Reading the interface between an antibody Fv and a bacterial monooxygenase

The binder covered a largely helical surface of a bacterial antibiotic biosynthesis monooxygenase, rich in charged side chains and bordered by loops and strand residues. All structures and binding outcomes here were predicted by computation, and none was checked by measurement.

The target sequence was: MIQVIASISYDSSKSDELREILNWIVPLVHAEAGCRKYLPTVDCPMGLAIQETDSRVFTMVEEWEDEASLQAHLAAPHMDEFRERVQGIVTGVTVKVLKDF

The starting antibody Fv was: VH: DVQLQESGPSLVKPSQTLSLTCSVTGDPRRVYALSWIRKFPGNRLEYMGYVDLDGDAYYNPSLKSRISITRDTSKNQYYLDLNSVTTEDTATYYCANRPGRYWGQGTLVTVSA VL: DIVLTQSPATLSVTPGNSVSLSCRASQSVSFFFHWYQQKSHESPRLLIKYVDERNSGIPSRFSGSGSGTDFTLSINSVETEDFGMYFCQQFDAKSSTFGGGTKLEIK

Backbone model:
């Protein structure tokens, strides 16, 4: 089981367009073999001193059955189109690919 | 598939405005942003700017005072206007989508008296 | 602006040998980083997109790697049709820059 946390910086003036793009891609990713979770998230401010927040970043929370499923996801044609659609909206991406401790 | 084609004059006099058109055929809905790029003599490429689906344009800072990139969605056309040209603007001009999967054939524009 | 410096400027190679082309950024760049081939009298051809993903129809002898400021295009067993210019490109939010190019020529 592979966990993925992607921190995605974006142009907040294009947030409505980004939401439309996410509404389009999420069902396609859910239909992929080995996809257990694919969820765009935003900060939920809790007032915790150690909580990091950034309104210009959304976090993709993902779970995949194995490395092969994640590799197939990254190579999928709809992910290629997604990257084209978000270019100029998404300004940066950092990724953690994680497994059980 | 998407096909891109540049059109416009091949010769422009100094101080005039260079105006080019990029026509999109095939599947124009796959063009989410249209860029203009030019290639100078000596094989140097310069990214000039782009226009997105909302009609918002973004320009190379070195050109910002004299460039305009626009679109007409009803005609599937994109336009480049470059004001106050000099001989240093002589180049082959391309339109391309992002990330540059589709390019026009390019059009050589010479700026000469 | 982010400056992309390609090296070497010219690379002479005998067909069948392997080569690596370097692109170095003046500051860290995102995964919106691409490689193009341009032959004489042709438009640029997208080879590698997003650092390491081959574009459709690109032979497996082409590969990309790198992160941050240092990026490499590798060509295993160069073929005669591979000779020409190679450019890297990065996107920085609302702008973009190209490297100065590497000419791949027959030795």
């Amino acid at each position: 089981m592979i966990q993925v946390i992607a921190s995605i910086s974006y142009d907040s003036s294009k947030s409505d367009e980004l939401r439309e793009i996410l509404n389009w891609i999420v069902p396609l990713v859910h239909a992929e073999a080995g996809c257990r979770k694919y969820l765009p998230t935003v900060d939920c401010p809790m007032g915790l001193a150690i909580q990091e927040t950034d309104s210009r970043v959304f976090t993709m929370v993902e779970e995949w059955e194995d490395e092969a499923s994640l590799q197939a996801h990254l190579a999928a044609p709809h992910m290629d189109e997604f990257r084209e659609r978000v270019q100029g909206i998404v300004t940066g991406v950092t990724v953690k690919v994680l497994k059980d401790f | 598939d998407v096909q891109l084609q540049e059109s416009g004059p091949s010769l422009v006099k100094p101080s005039q405005t260079l105006s080019l058109t990029c026509s999109v055929t095939g599947d124009p809905r796959r063009v989410y942003a249209l860029s203009w790029i030019r290639k100078f003599p000596g094989n140097r490429l310069e990214y000039m700017g782009y226009v997105d689906l909302d009609g918002d344009a973004y320009y190379n800072p070195s050109l910002k005072s004299r460039i305009s990139i626009t679109r007409d969605t009803s005609k599937n056309q994109y336009y480049l206007d470059l004001n106050s040209v000099t001989t240093e603007d002589t180049a082959t001009y391309y339109c391309a989508n992002r990330p540059g999967r589709y390019w026009g054939q390019g059009t050589l524009v010479t700026v000469s008296a | 602006d982010i400056v992309l410096t390609q090296s070497p400027a010219t690379l002479s190679v005998t067909p069948g040998n392997s080569v690596s082309l370097s692109c170095r950024a003046s500051q860290s760049v995102s995964f919106f980083f691409h490689w193009y081939q341009q032959k004489s009298h042709e438009s640029p051809r997208l080879l590698i997109k997003y650092v390491d993903e081959r574009n459709s129809g690109i032979p497996s002898r082409f590969s990309g790697s790198g992160s941050g400021t240092d990026f490499t295009l590798s060509i295993n067993s160069v073929e005669t049709e591979d000779f020409g210019m190679y450019f890297c490109q990065q996107f920085d939010a609302k702008s973009s820059t190209f490297g100065g190019g590497t000419k791949l020529e027959i030795k």

A script made each candidate by changing the template, meaning the best design so far. Binder residues are marked heavy or light, and unmarked residues belong to the target. Numbering is sequential along each chain and follows no antibody scheme.

The first candidate carried heavy Y32F, in CDR-H1, and our model suggested that it greatly hindered recognition. The tyrosine had lain against E81, E84 and R85 and hydrogen-bonded to E81. Phenylalanine kept the ring without the hydroxyl, and the binder could no longer be placed reliably, so the hydroxyl probably mattered on this polar helix.

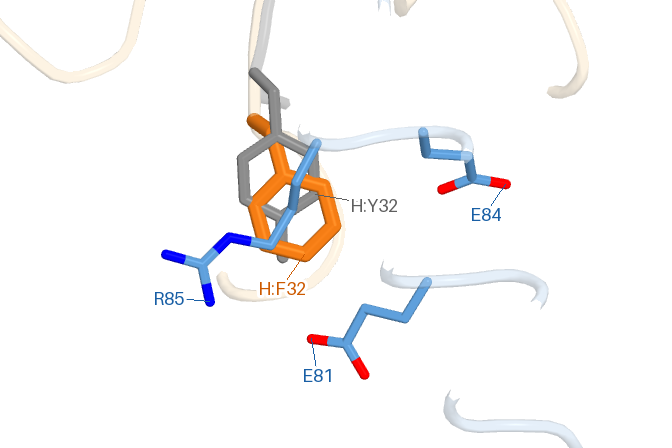
Heavy Y32F is shown with target E81, E84 and R85, with the old side chain gray, the new one orange and target residues blue. Here and below, any dashes link polar atoms that lie close in one sampled model; the text follows the consensus of the predictions, so the two can differ.

In terms of predicted binding, heavy R101N with light F91M was a long step backward. The CDR-H3 arginine had formed salt bridges with D80 and E84, while the CDR-L3 phenylalanine had rested on Q87. A charge and a ring disappeared together and no dependable complex emerged, so neither could be blamed alone.

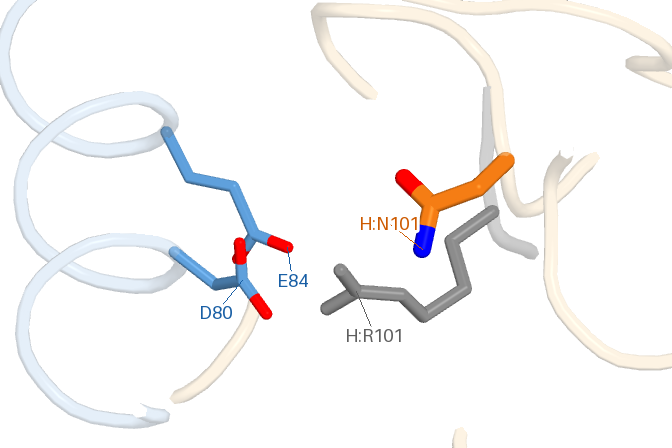
Heavy R101N is shown with target D80 and E84.

The light F32W variant gained predicted affinity. In CDR-L1, phenylalanine had touched Q87 and V90, whereas tryptophan lay across R83, V86 and Q87. Its broader ring plausibly covered more of the helix, where even polar side chains offer carbon atoms to pack against. This candidate became the template.

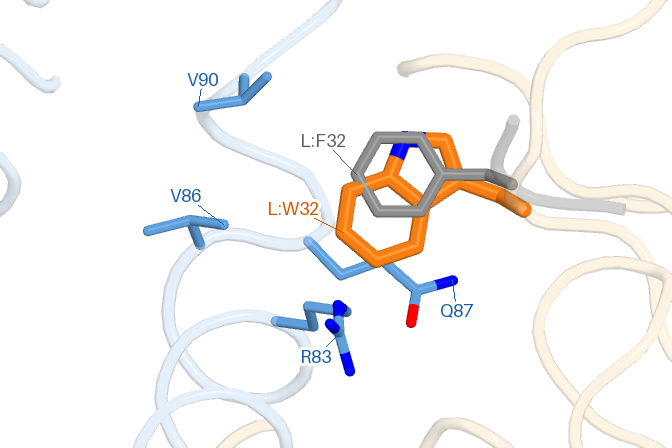
Light F32W is shown with target R83, V86, Q87 and V90.

For heavy Y32E, the computed verdict was strongly unfavorable. The ring that had covered E81, E84 and R85 gave way to a carboxylate, and the binding geometry became uncertain. Lost packing and repulsion from the target's glutamates were both likely costs.

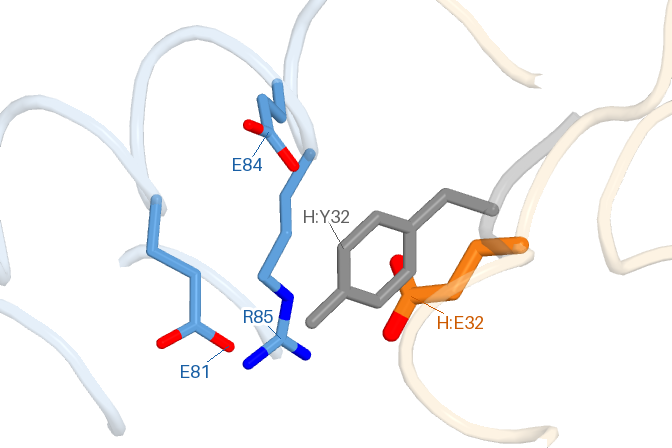
Heavy Y32E is laid onto the earlier pose beside target E81, E84 and R85.

Our model suggested that light Y50G with light F91Y severely impaired recognition. Glycine removed the CDR-L2 ring that had leaned on R83, and tyrosine added a hydroxyl to the ring beside Q87. Without a trustworthy structure, lost packing could not be separated from possible crowding, and the template stayed.

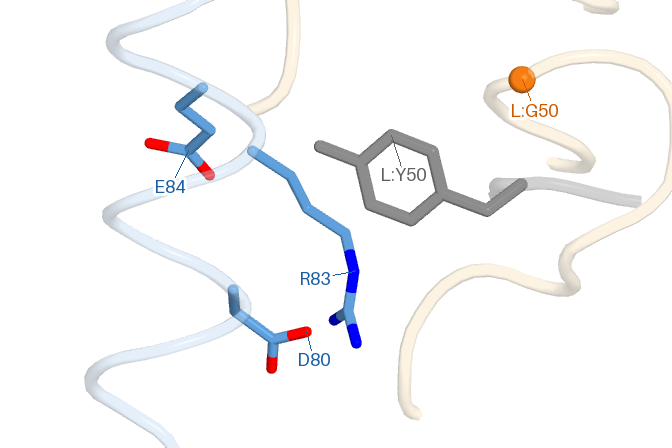
Light Y50G is shown with target D80, R83 and E84.

In modelled binding, heavy D52N fell far behind the template. This CDR-H2 aspartate had joined heavy D54 and heavy D56 in salt bridges to K14. Asparagine has nearly the same shape but is neutral, and it yielded no convincing placement, suggesting that the neighboring acids could not make up for the missing charge.

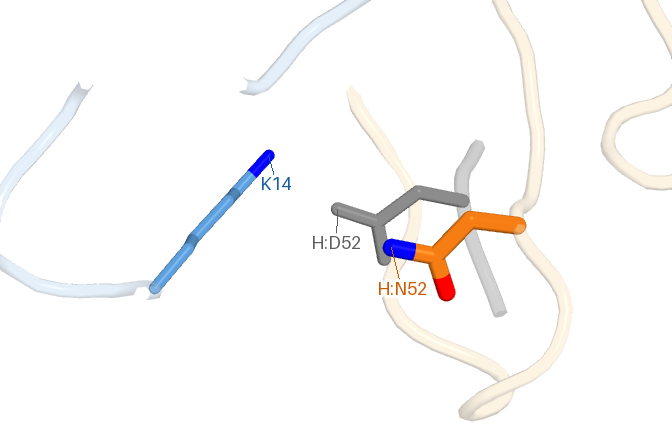
Heavy D52N is shown with target K14.

The heavy R98Y variant lost a great deal of predicted affinity. In the template, this CDR-H3 arginine had packed against Q87 and hydrogen-bonded to its backbone. A rigid ring may have fitted poorly where a flexible polar chain had reached, although the new complex was too uncertain to show this.

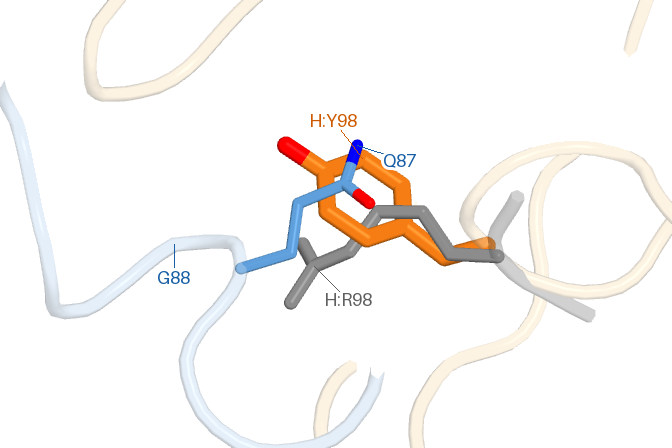
Heavy R98Y is shown with target Q87 and G88.

For heavy Y58N with light F91H, the predicted verdict was heavily unfavorable. Heavy Y58, in CDR-H2, had only grazed K14, whereas light F91 had packed against Q87. The more polar histidine might have weakened that packing, but no reliable arrangement was found and neither change was tested alone.

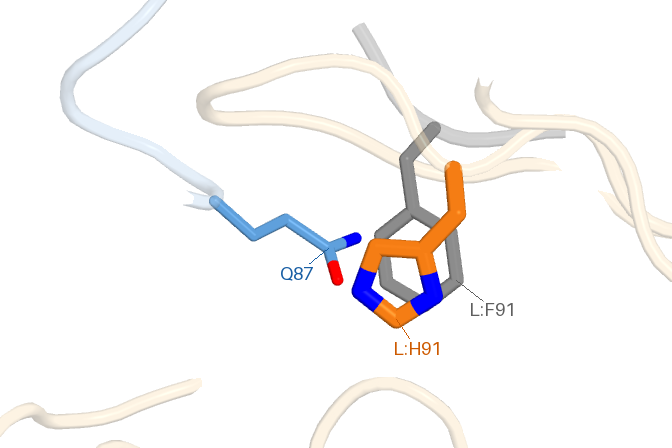
Light F91H is laid onto the earlier pose beside target Q87.

Our model suggested that light W32Q with light E53W badly hindered recognition. Glutamine removed the ring spanning R83, V86 and Q87. Light E53, in CDR-L2, had bridged to R83 while sitting near the like-charged D80. The binder had no settled position, and any relief from repulsion was apparently outweighed.

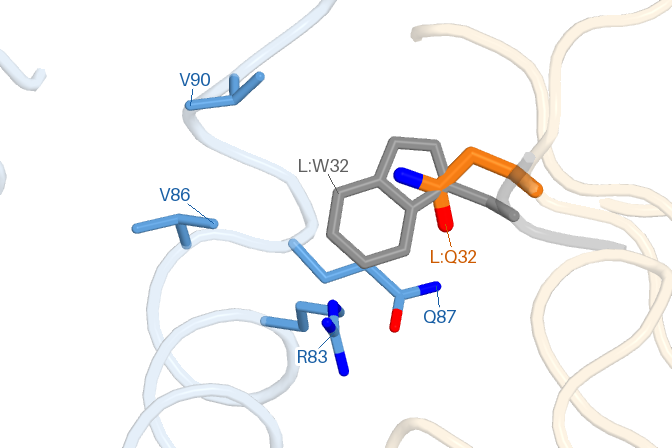
Light W32Q is laid onto the earlier pose beside target R83, V86, Q87 and V90.

In terms of computed binding, light K49Y was a major setback. The lysine had formed a salt bridge with D80, which tyrosine cannot do, and the variant could not be positioned with confidence. The lysine may also have offset the repulsion between light E53 and D80. Although a framework residue, it had been part of the binding surface.

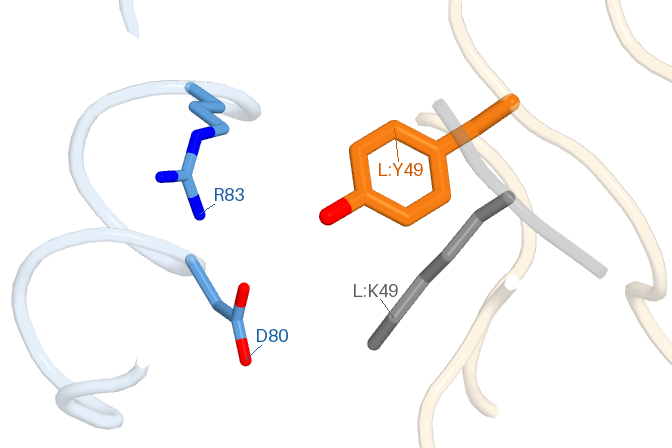
Light K49Y is shown with target D80 and R83.

The candidate with heavy Y32T and heavy P99R lost predicted affinity. Threonine touched D80 and E81 but lacked the tyrosine's hydrogen bond. In CDR-H3, where proline had rested on E84, arginine bridged to D80 and pressed against the like-charged R83. The binder shifted, bringing heavy R29 and heavy R30 onto P77 while heavy D52 and heavy D54 lost their bridges to K14. The new contacts seemingly did not repay the old, and the template stayed.

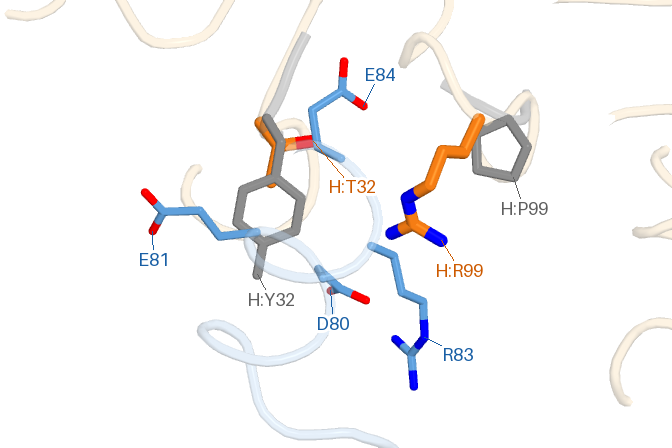
Heavy Y32T and heavy P99R are shown with target D80, E81, R83 and E84, with the old binder laid onto the new pose.

For light W32M, the modelled verdict was sharply unfavorable. Methionine is hydrophobic but lacks the flat face that had covered R83, V86 and Q87, and no credible binding mode emerged. Hydrophobicity alone therefore seemed insufficient here.

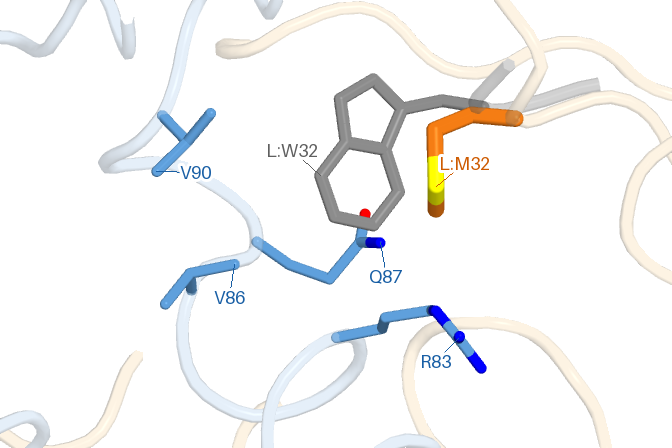
Light W32M is shown with target R83, V86, Q87 and V90.

Our model suggested that heavy P99S with heavy R101N greatly weakened recognition. The proline had contacted E84, and the arginine had paired with D80 and E84. A looser CDR-H3 loop or the lost charge could have been responsible, but the complex was too poorly defined to decide.

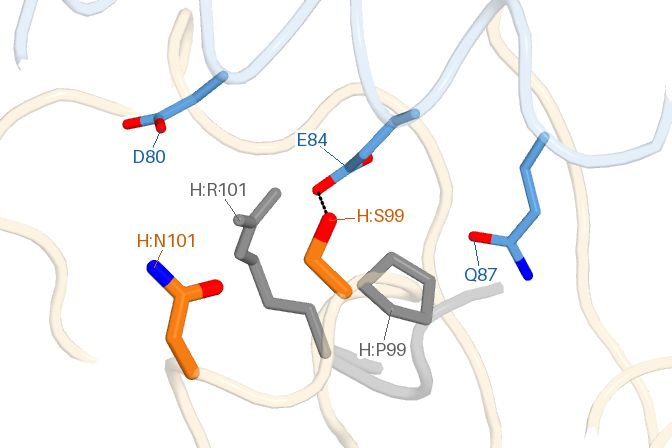
Heavy P99S and heavy R101N are shown with target D80, E84 and Q87.

In predicted binding, heavy R101W with light F31Y was far below the template. Tryptophan put neutral bulk where arginine had met D80 and E84, and the CDR-L1 ring that had touched V93 acquired a hydroxyl. The binder's placement was doubtful, leaving each change's share unknown.

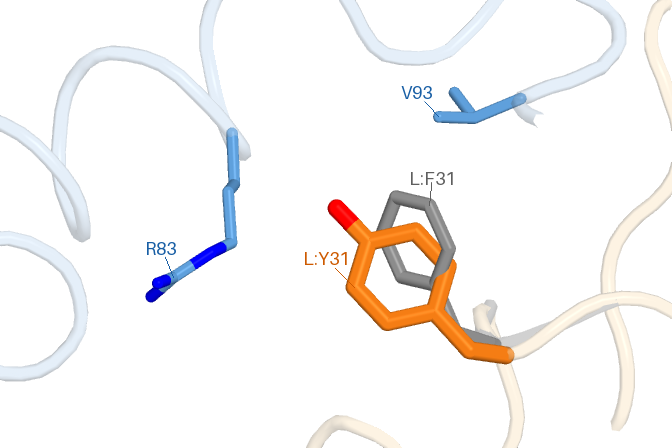
Light F31Y is laid onto the earlier pose beside target R83 and V93.

The candidate with heavy A33Y and heavy R98Q gained predicted affinity. The CDR-H1 alanine had made no lasting contact, whereas tyrosine packed against R85, Q87 and G88 and hydrogen-bonded to the backbone of R85 and G88. Backbone carbonyls at a helix end are often free to accept such bonds. Glutamine stayed against Q87 and hydrogen-bonded to it through its own backbone.

Elsewhere, heavy R30 gained a bridge to E81, and light W32 reached V90 and bonded to the R83 backbone. Heavy P99 left E84, and heavy R101 lost its bridges to D80 and E84, which thus appeared dispensable in this setting. Neither change was isolated, so the credit belonged to the pair, and both entered the template.

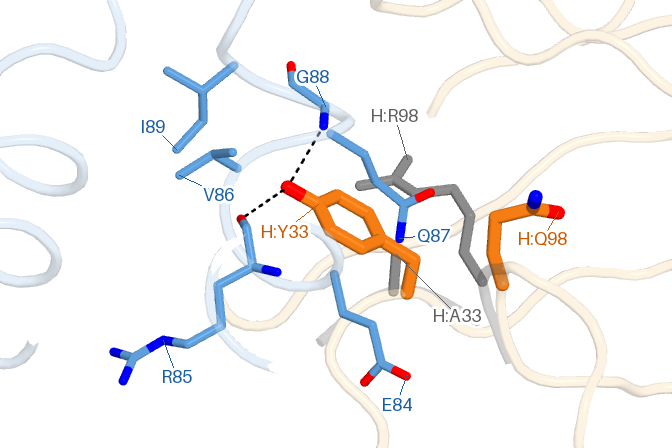
Heavy A33Y and heavy R98Q are shown with target E84 through I89.

For heavy N97D with light K94D, the computed verdict was strongly unfavorable. Heavy position 97, in CDR-H3, had no stable target contact before or after. Light K94, in CDR-L3, had paired with D11, and the aspartate found no partner. Heavy R101 regained E84, but the bridges from heavy R30 to E81 and heavy D56 to K14 disappeared. Charge reversal near D11 was a plausible cause, though an indirect effect of heavy N97D remained possible.

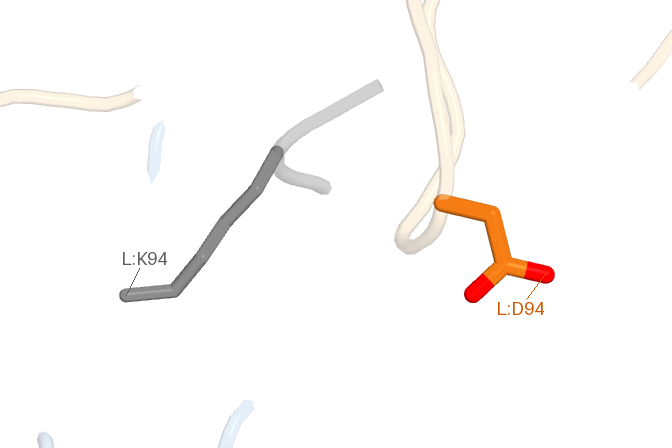
Light K94D is shown with the old binder laid onto the new pose and no target residue near enough to draw.

In terms of predicted binding, heavy D52Y with light D92T was a step backward. Tyrosine exchanged the salt bridge to K14 for packing and a hydrogen bond with E17, which heavy D54 stopped packing against. Light position 92, in CDR-L3, went from brushing T91 to brushing Q87. Heavy R101 recovered its bridges to D80 and E84, yet the gains apparently did not cover the losses, and neither change was kept.

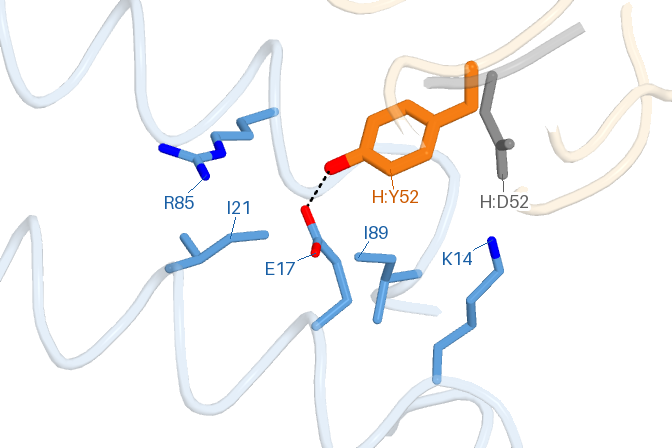
Heavy D52Y is shown with target K14, E17, I21, R85 and I89.

The best design overall carried light F32W, heavy A33Y and heavy R98Q. It was predicted to bind far better than the start, with a confidently modelled interface.

Its sequence was: VH: DVQLQESGPSLVKPSQTLSLTCSVTGDPRRVYYLSWIRKFPGNRLEYMGYVDLDGDAYYNPSLKSRISITRDTSKNQYYLDLNSVTTEDTATYYCANQPGRYWGQGTLVTVSA VL: DIVLTQSPATLSVTPGNSVSLSCRASQSVSFWFHWYQQKSHESPRLLIKYVDERNSGIPSRFSGSGSGTDFTLSINSVETEDFGMYFCQQFDAKSSTFGGGTKLEIK

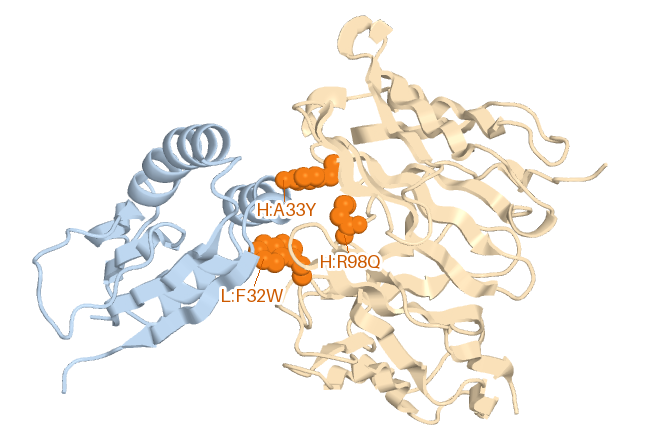
The final complex is shown with the target pale blue, the binder pale orange and side chains that differ from the start as orange spheres.

The predictions favored aromatic side chains able to hydrogen-bond along the target helix: tyrosine at heavy 32 for E81, tryptophan at light 32 for R83 and Q87, and tyrosine at heavy 33, accompanied by glutamine at heavy 98, around Q87 and G88. Light Y50 and light F91 added packing, though they were altered only in paired changes. Around this core, the favored design matched charges, with aspartates at heavy 52, 54 and 56 facing K14, heavy R30 facing E81, light K49 facing D80, light E53 facing R83 and light K94 facing D11.

The predictions argued against stripping the core rings or their hydrogen-bonding groups, placing tyrosine at heavy 98, and neutralizing heavy D52 or light K49. They also counseled caution over reversing the charge at light 94 or replacing heavy R101, since every paired change that did so fared much worse.